Binding a helical face of citrate lyase holo-[acyl-carrier protein] synthase

A surface that mixes greasy and charged side chains poses a double problem: a binder has to cover the hydrocarbon while leaving each nearby charge either a partner or access to water. Our site, on citrate lyase holo-[acyl-carrier protein] synthase from Synergistota, is such a surface. Its helices and loops set leucines and isoleucines among lysines, arginines and glutamates.

The target sequence, which may be one domain of the protein: MKIKKSDIEKTLSEILSGREERVRTRDEHLSENVFACQVTLNIPGYPKRMPNDEKAVEKFVRTFIKKWGSDQFCEKRITNAAGVCLIGFFAGDLVDAQRAKEIAVSIEEWTSEGRIFDIDIIVPEKTISRSDLGLPSRTCLLCEKPAKECARDQSHSYKDLRTAIEKLIKNI

The starting design, a minibinder of 77 residues: HRRIRRIRRRFIFREFDDDSWKVVYVTEIEYINEDDSGTSTSIETYYAAFFFDKDGNMSQLPNEQGGNYDDWLSYLQ

Backbone model:
Amino acid sequence: MKIKKSDIEKTLSEILSGREERVRTRDEHLSENVFACQVTLNIPGYPKRMPNDEKAVEKFVRTFIKKWGSDQFCEKRITNAAGVCLIGFFAGDLVDAQRAKEIAVSIEEWTSEGRIFDIDIIVPEKTISRSDLGLPSRTCLLCEKPAKECARDQSHSYKDLRTAIEKLIKNI
Amino acid sequence: HRRIRRIRRRFIFREFDDDSWKVVYVTEIEYINEDDSGTSTSIETYYAAFFFDKDGNMSQLPNEQGGNYDDWLSYLQ
Repeated sequence: MKIKKSDIEKTLSEILSGREERVRTRDEHLSENVFACQVTLNIPGYPKRMPNDEKAVEKFVRTFIKKWGSDQFCEKRITNAAGVCLIGFFAGDLVDAQRAKEIAVSIEEWTSEGRIFDIDIIVPEKTISRSDLGLPSRTCLLCEKPAKECARDQSHSYKDLRTAIEKLIKNI
Repeated sequence: HRRIRRIRRRFIFREFDDDSWKVVYVTEIEYINEDDSGTSTSIETYYAAFFFDKDGNMSQLPNEQGGNYDDWLSYLQ
């Protein structure tokens, strides 16, 4: 039975509404002296949930806090159609947030397991990018192409990507 | 100082002969900009692209800000 336009629209609307909830939640706490660390999983396809996804996100939040060296003063948990999301709020200005992004990138790149996370550092008006710091783009989980090129070319099936992520979650 | 006046969202769908779909999601955010010289508006447009196969398995291209409209329309071809 083939997929219908209405099924696609419903699925995407639910995911995108879930992402908007993250924005609304963090806007309440951001300031020039408060940044957010938002941890999510890079789960391709749908559903955006997998066994052990909450445990994996919690571990990487703890890893970030340990490397950052100061605790978050507030945490928000948002689980919806966009997946598991933990948002920690930290004291710090833009310079602090840039250092936090360097730590986030190091966590994402240190081990194979780190490759499954998006650790976003967010200040008012923007999410700090790797290019803001002169850092290379993230590479594809399954090959060494830049992730945007690999996804755009559809070089790997959604099932291959999900299987790789399931294996990495088991090692957390 | 700027604030959001309006957000508009739409999907652009393309169905293919093999019953797969490509979809572009367009978000337009209209801002009101206020400074000492007065009030003006500006629009920022964001795109995301998705693929669904005939069985409903979804893929997403990375969601980056920006990109021009013609680039995202070419994805639908």

All structures here are computed, and every binding outcome is a prediction from a modelled interface rather than a measurement.

The binder meets the site with four strands. The first two lie against the target's N-terminal region, from K2 to E20, while the third and fourth also reach a later segment that includes target A151, R152, Q154 and Y158. Each design below makes one edit to the working design, meaning the best binder so far.

Judged against the starting design, P62→G is predicted to improve binding. In the binder's fourth strand, proline rests against target K148 and A151, whereas glycine makes no lasting contact. Its neighbour L61, however, exchanges packing against target R152 for a backbone-to-backbone hydrogen bond with it and settles against target Q154. Binder Y75 also comes to lie on R152. Proline restricts the backbone, so glycine may free the strand to fit more closely. The edit is carried forward.

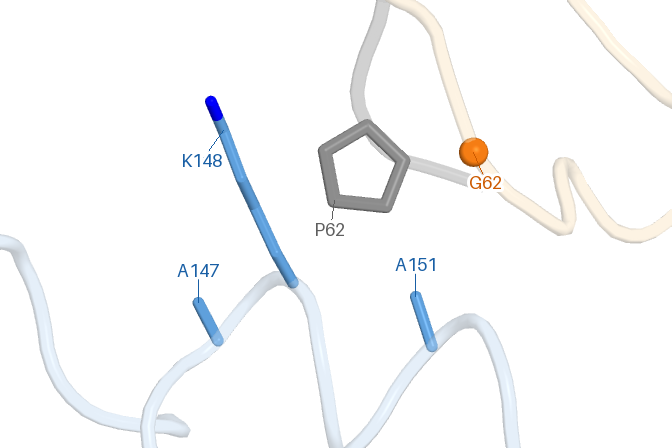
P62→G near target A147, K148 and A151, with the old side chain in gray, the new residue in orange and the target's residues in blue. Dashes in these pictures mark polar contacts in a single prediction; some don't hold up in repeat predictions, and the text doesn't count them.

If the binder is given F11→I, it is predicted to bind worse. This first-strand phenylalanine spans target E9, L12 and L16, but isoleucine reaches only E9. The pose also shifts: binder I4 meets target V23 and D27, binder I7 meets target R24, and binder F13 leaves target K5, I8 and E9. The broad ring probably helps seat the whole strand, and F11 stays.

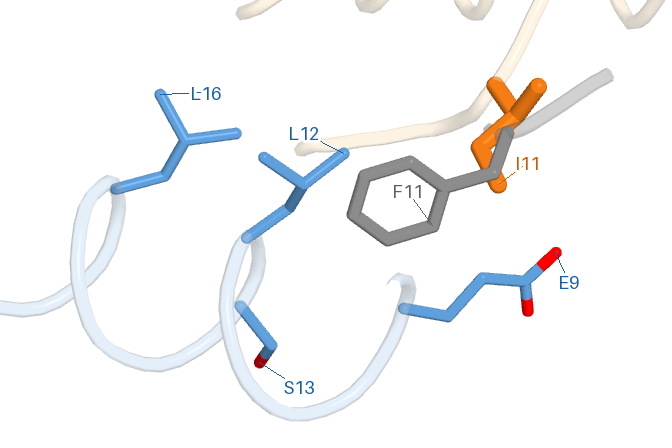
F11→I beside target E9, L12, S13 and L16.

Swapped into the working design, E15→Y severely impairs predicted binding. The glutamate, also in the first strand, forms a salt bridge with target K2. Tyrosine lies against target K5 instead. A neutral ring on one lysine appears to be a poor exchange for a negative charge paired with another, so E15 is retained.

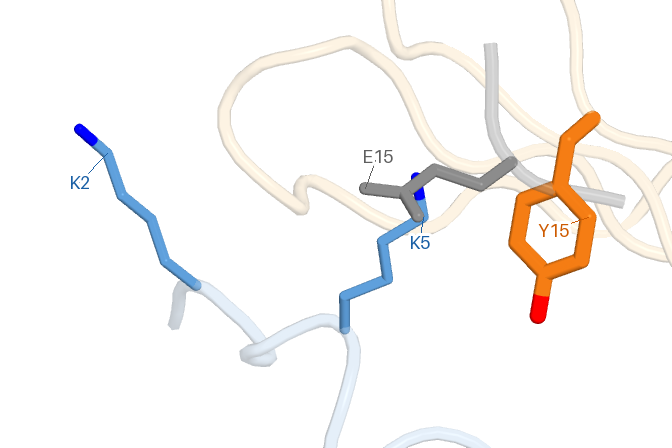
E15→Y with target K2 and K5.

Compared with the working design, W21→L gives much weaker predicted binding. The second-strand tryptophan covers target K5 and I8, while leucine touches I3 and I8. Around it, binder E15 picks up a salt bridge with K5, but binder D19 loses its packing and salt bridge with target K2, and binder F11 loses target L16. The large indole may both cover the helix and hold its neighbours in register. We keep W21.

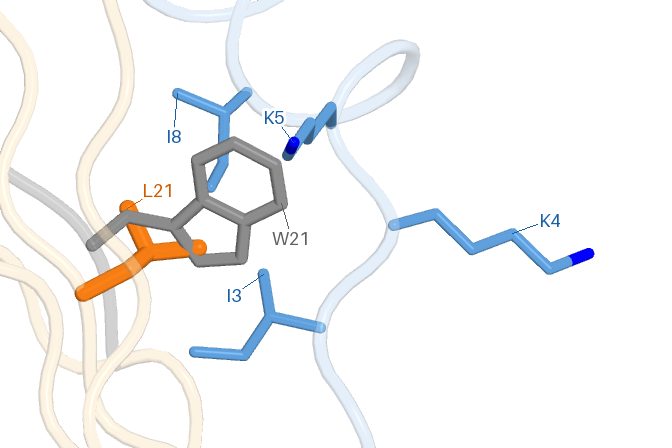
W21→L with target I3, K4, K5 and I8.

With F52→L, the binder is expected to bind less well. From the third strand, phenylalanine reaches a hydrophobic cluster of target I3, I8 and L12. Leucine keeps only I8, and a backbone hydrogen bond between binder K54 and target I3 disappears. New contacts, from binder R9 to target S17 and binder M58 to target L12, evidently do not compensate. Leucine is greasy too, but seems too small for this space, and the edit is dropped.

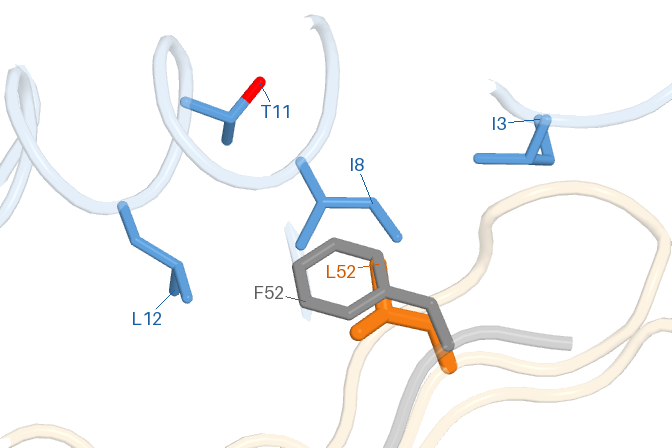
F52→L among target I3, I8, T11 and L12.

Introducing N57→Q leaves predicted binding about the same. Either amide lies against target Y158 from the fourth strand, so the extra methylene seems easy to accommodate. Binder I4 gains contact with target R24, and binder K54 again loses its bond to target I3, which suggests that this loss need not be costly. The working design keeps N57.

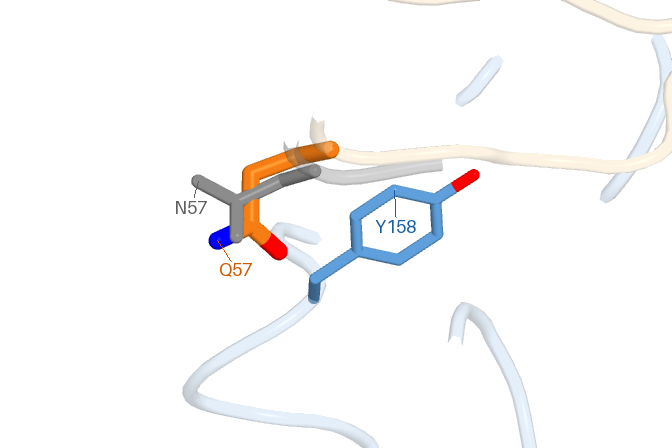
N57→Q beside target Y158.

Judged against the working design, R9→P makes no appreciable difference to predicted binding. The first-strand arginine forms a salt bridge with target E20, and proline has no persistent contact. We might expect a penalty for removing a charge pair and putting proline in a strand, and the contacts do not explain its absence. R9 remains.

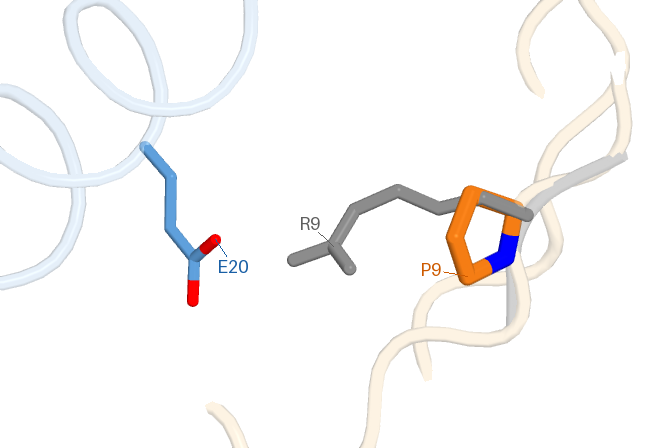
R9→P with target E20.

If the binder carries Y25→W, it is predicted to bind much as before. Both rings rest on target L16 from the second strand. Binder R9 adds contact with L16 and a hydrogen bond to target S17, without evident benefit. Tyrosine perhaps already covers the useful surface here, and it stays.

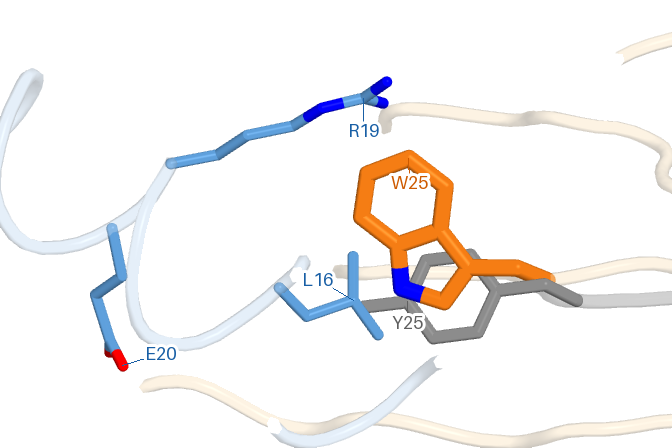
Y25→W near target L16, R19 and E20.

Placed in the working design, F13→D sharply weakens predicted binding. The first-strand phenylalanine lies across target K5, I8 and E9. With aspartate, the binder cannot be placed reliably, so we have no new contacts to read. A reasonable inference is that the edit strips hydrophobic cover from I8 while bringing a negative charge close to E9. We retain F13.

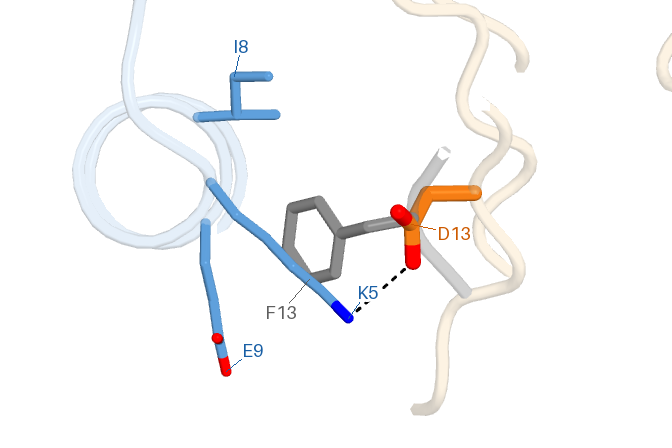
F13→D with target K5, I8 and E9.

Relative to the working design, M58→L diminishes predicted binding. The fourth-strand methionine touches target I15 and G45. Leucine touches target L12, G45 and Y46 and makes a backbone hydrogen bond with G45, but the backbone bonds from binder K54 to target I3 and binder L61 to target R152 are lost. The branched side chain may fit locally at the expense of the strand's placement, where flexible methionine can adapt. M58 stays.

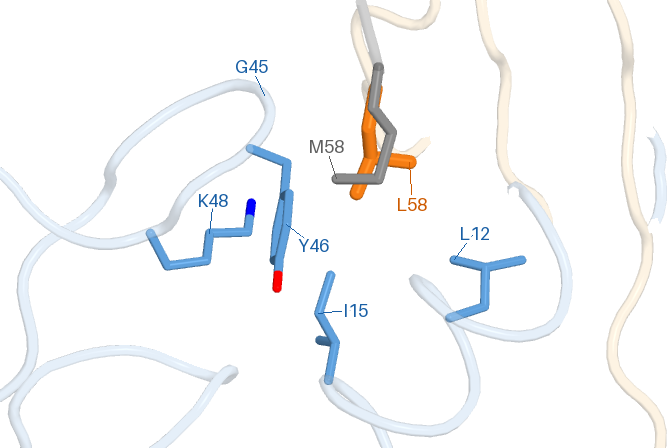
M58→L among target L12, I15, G45, Y46 and K48.

Given T27→K, the binder is expected to bind better. Threonine at this second-strand position has no stable contact with the target. The longer lysine lies along target E20 and forms a salt bridge with it, plausibly because it supplies both reach and a complementary charge. The gain comes despite the loss of binder K54's bond to target I3, and K27 joins G62 in the working design.

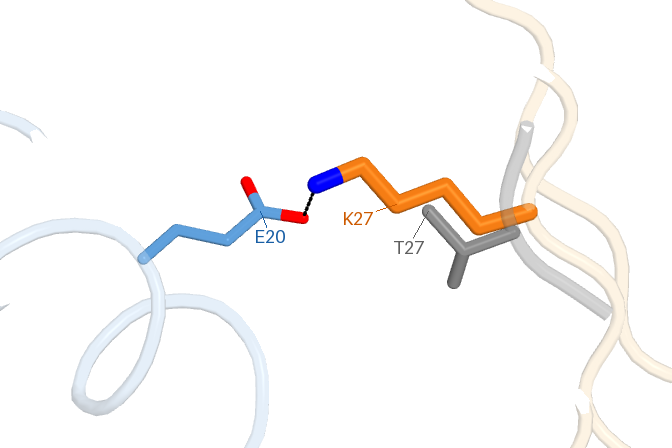
T27→K beside target E20.

Swapped into this new working design, I29→T does not noticeably alter predicted binding. Further along the second strand, neither residue keeps contact with the target, which probably explains why a more polar side chain matters so little. I29 is left in place.

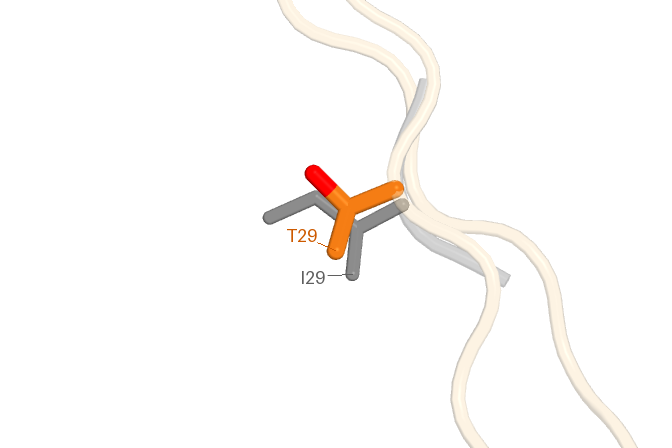
I29→T, with no target residue close enough to be drawn.

Set against the working design, K27→R reduces predicted binding. Arginine preserves the packing and salt bridge with target E20 and adds a hydrogen bond to the backbone of target L16, while binder K54 regains its bond to target I3. These contacts do not account for the decline, a reminder that more interactions need not mean a better interface. Lysine is kept.

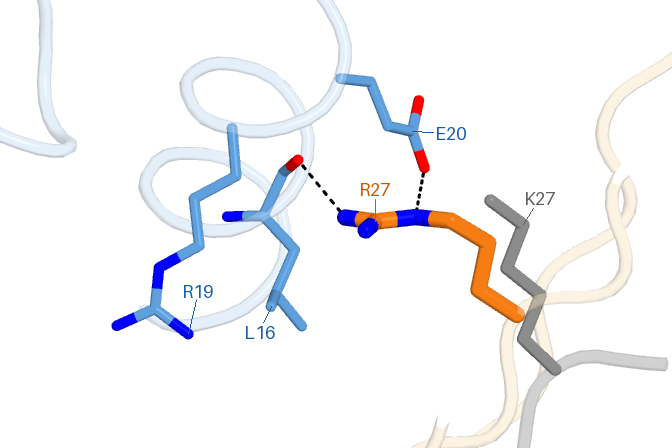
K27→R near target L16, R19 and E20.

If the binder receives R9→K, it is expected to bind about equally well. Lysine maintains arginine's salt bridge from the first strand to target E20. Together with the earlier proline design, this suggests that the position contributes little, and R9 again remains.

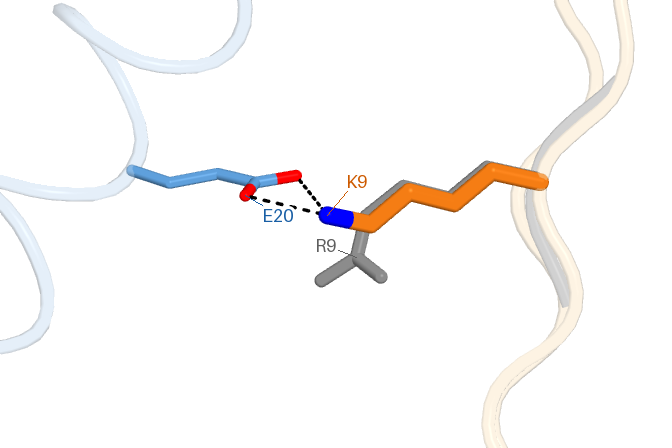
R9→K with target E20.

Added to the working design, S59→Q boosts predicted binding. The fourth-strand serine only grazes target Q154. Glutamine hydrogen bonds to Q154 and to the backbone of target H156, although binder M58 loses contact with target I15. The longer side chain, with an amide that can both donate and accept hydrogen bonds, apparently spans a gap that serine cannot. This edit is carried forward.

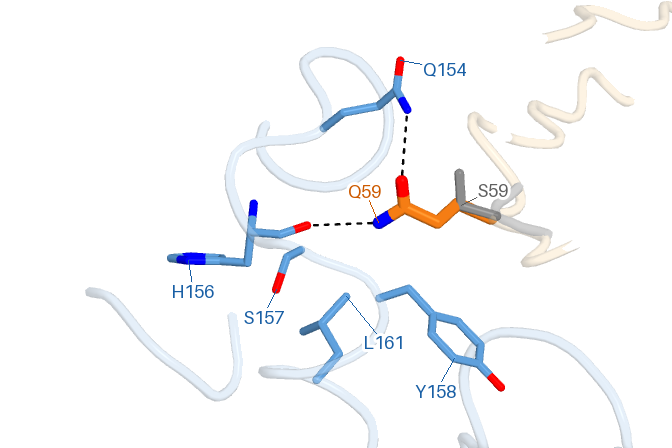
S59→Q among target Q154, H156, S157, Y158 and L161.

The best design overall combines P62→G, T27→K and S59→Q. It is predicted to bind far better than the start, and its interface is modelled with confidence.

Its sequence: HRRIRRIRRRFIFREFDDDSWKVVYVKEIEYINEDDSGTSTSIETYYAAFFFDKDGNMQQLGNEQGGNYDDWLSYLQ

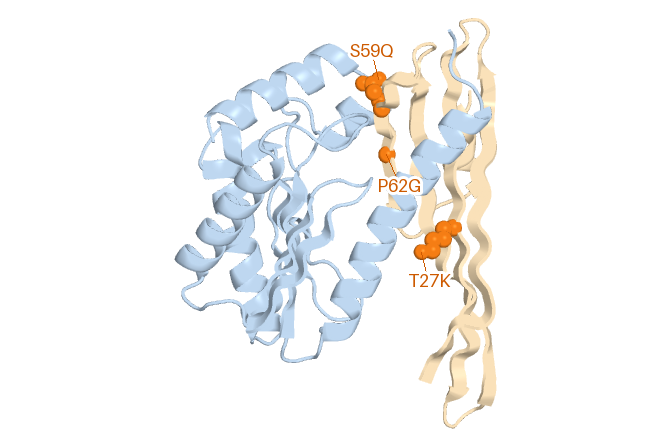
The whole final complex, with the target in pale blue, the binder in pale orange and the side chains that differ from the start as orange spheres.

What does this target want from a binder? The predictions favor large aromatic side chains at binder F11, F13, W21 and F52, covering the helical surface around target I8, L12 and L16. At the ends of that patch they favor complementary charges, with binder E15 facing target K2 and binder K27 facing target E20. Along the binder's fourth strand they favor flexible methionine at 58, glutamine at 59 to reach target Q154 and H156, and glycine at 62, which seems to let binder L61 bond to the backbone of target R152. Binder positions 9, 25, 29 and 57 tolerate the alternatives tried.

The same predictions argue against shrinking the core rings to aliphatic side chains, putting aspartate at 13, or trading the charge at 15 for a ring. They also disfavor leucine at 58 and arginine in place of lysine at 27, however conservative those edits look in a sequence.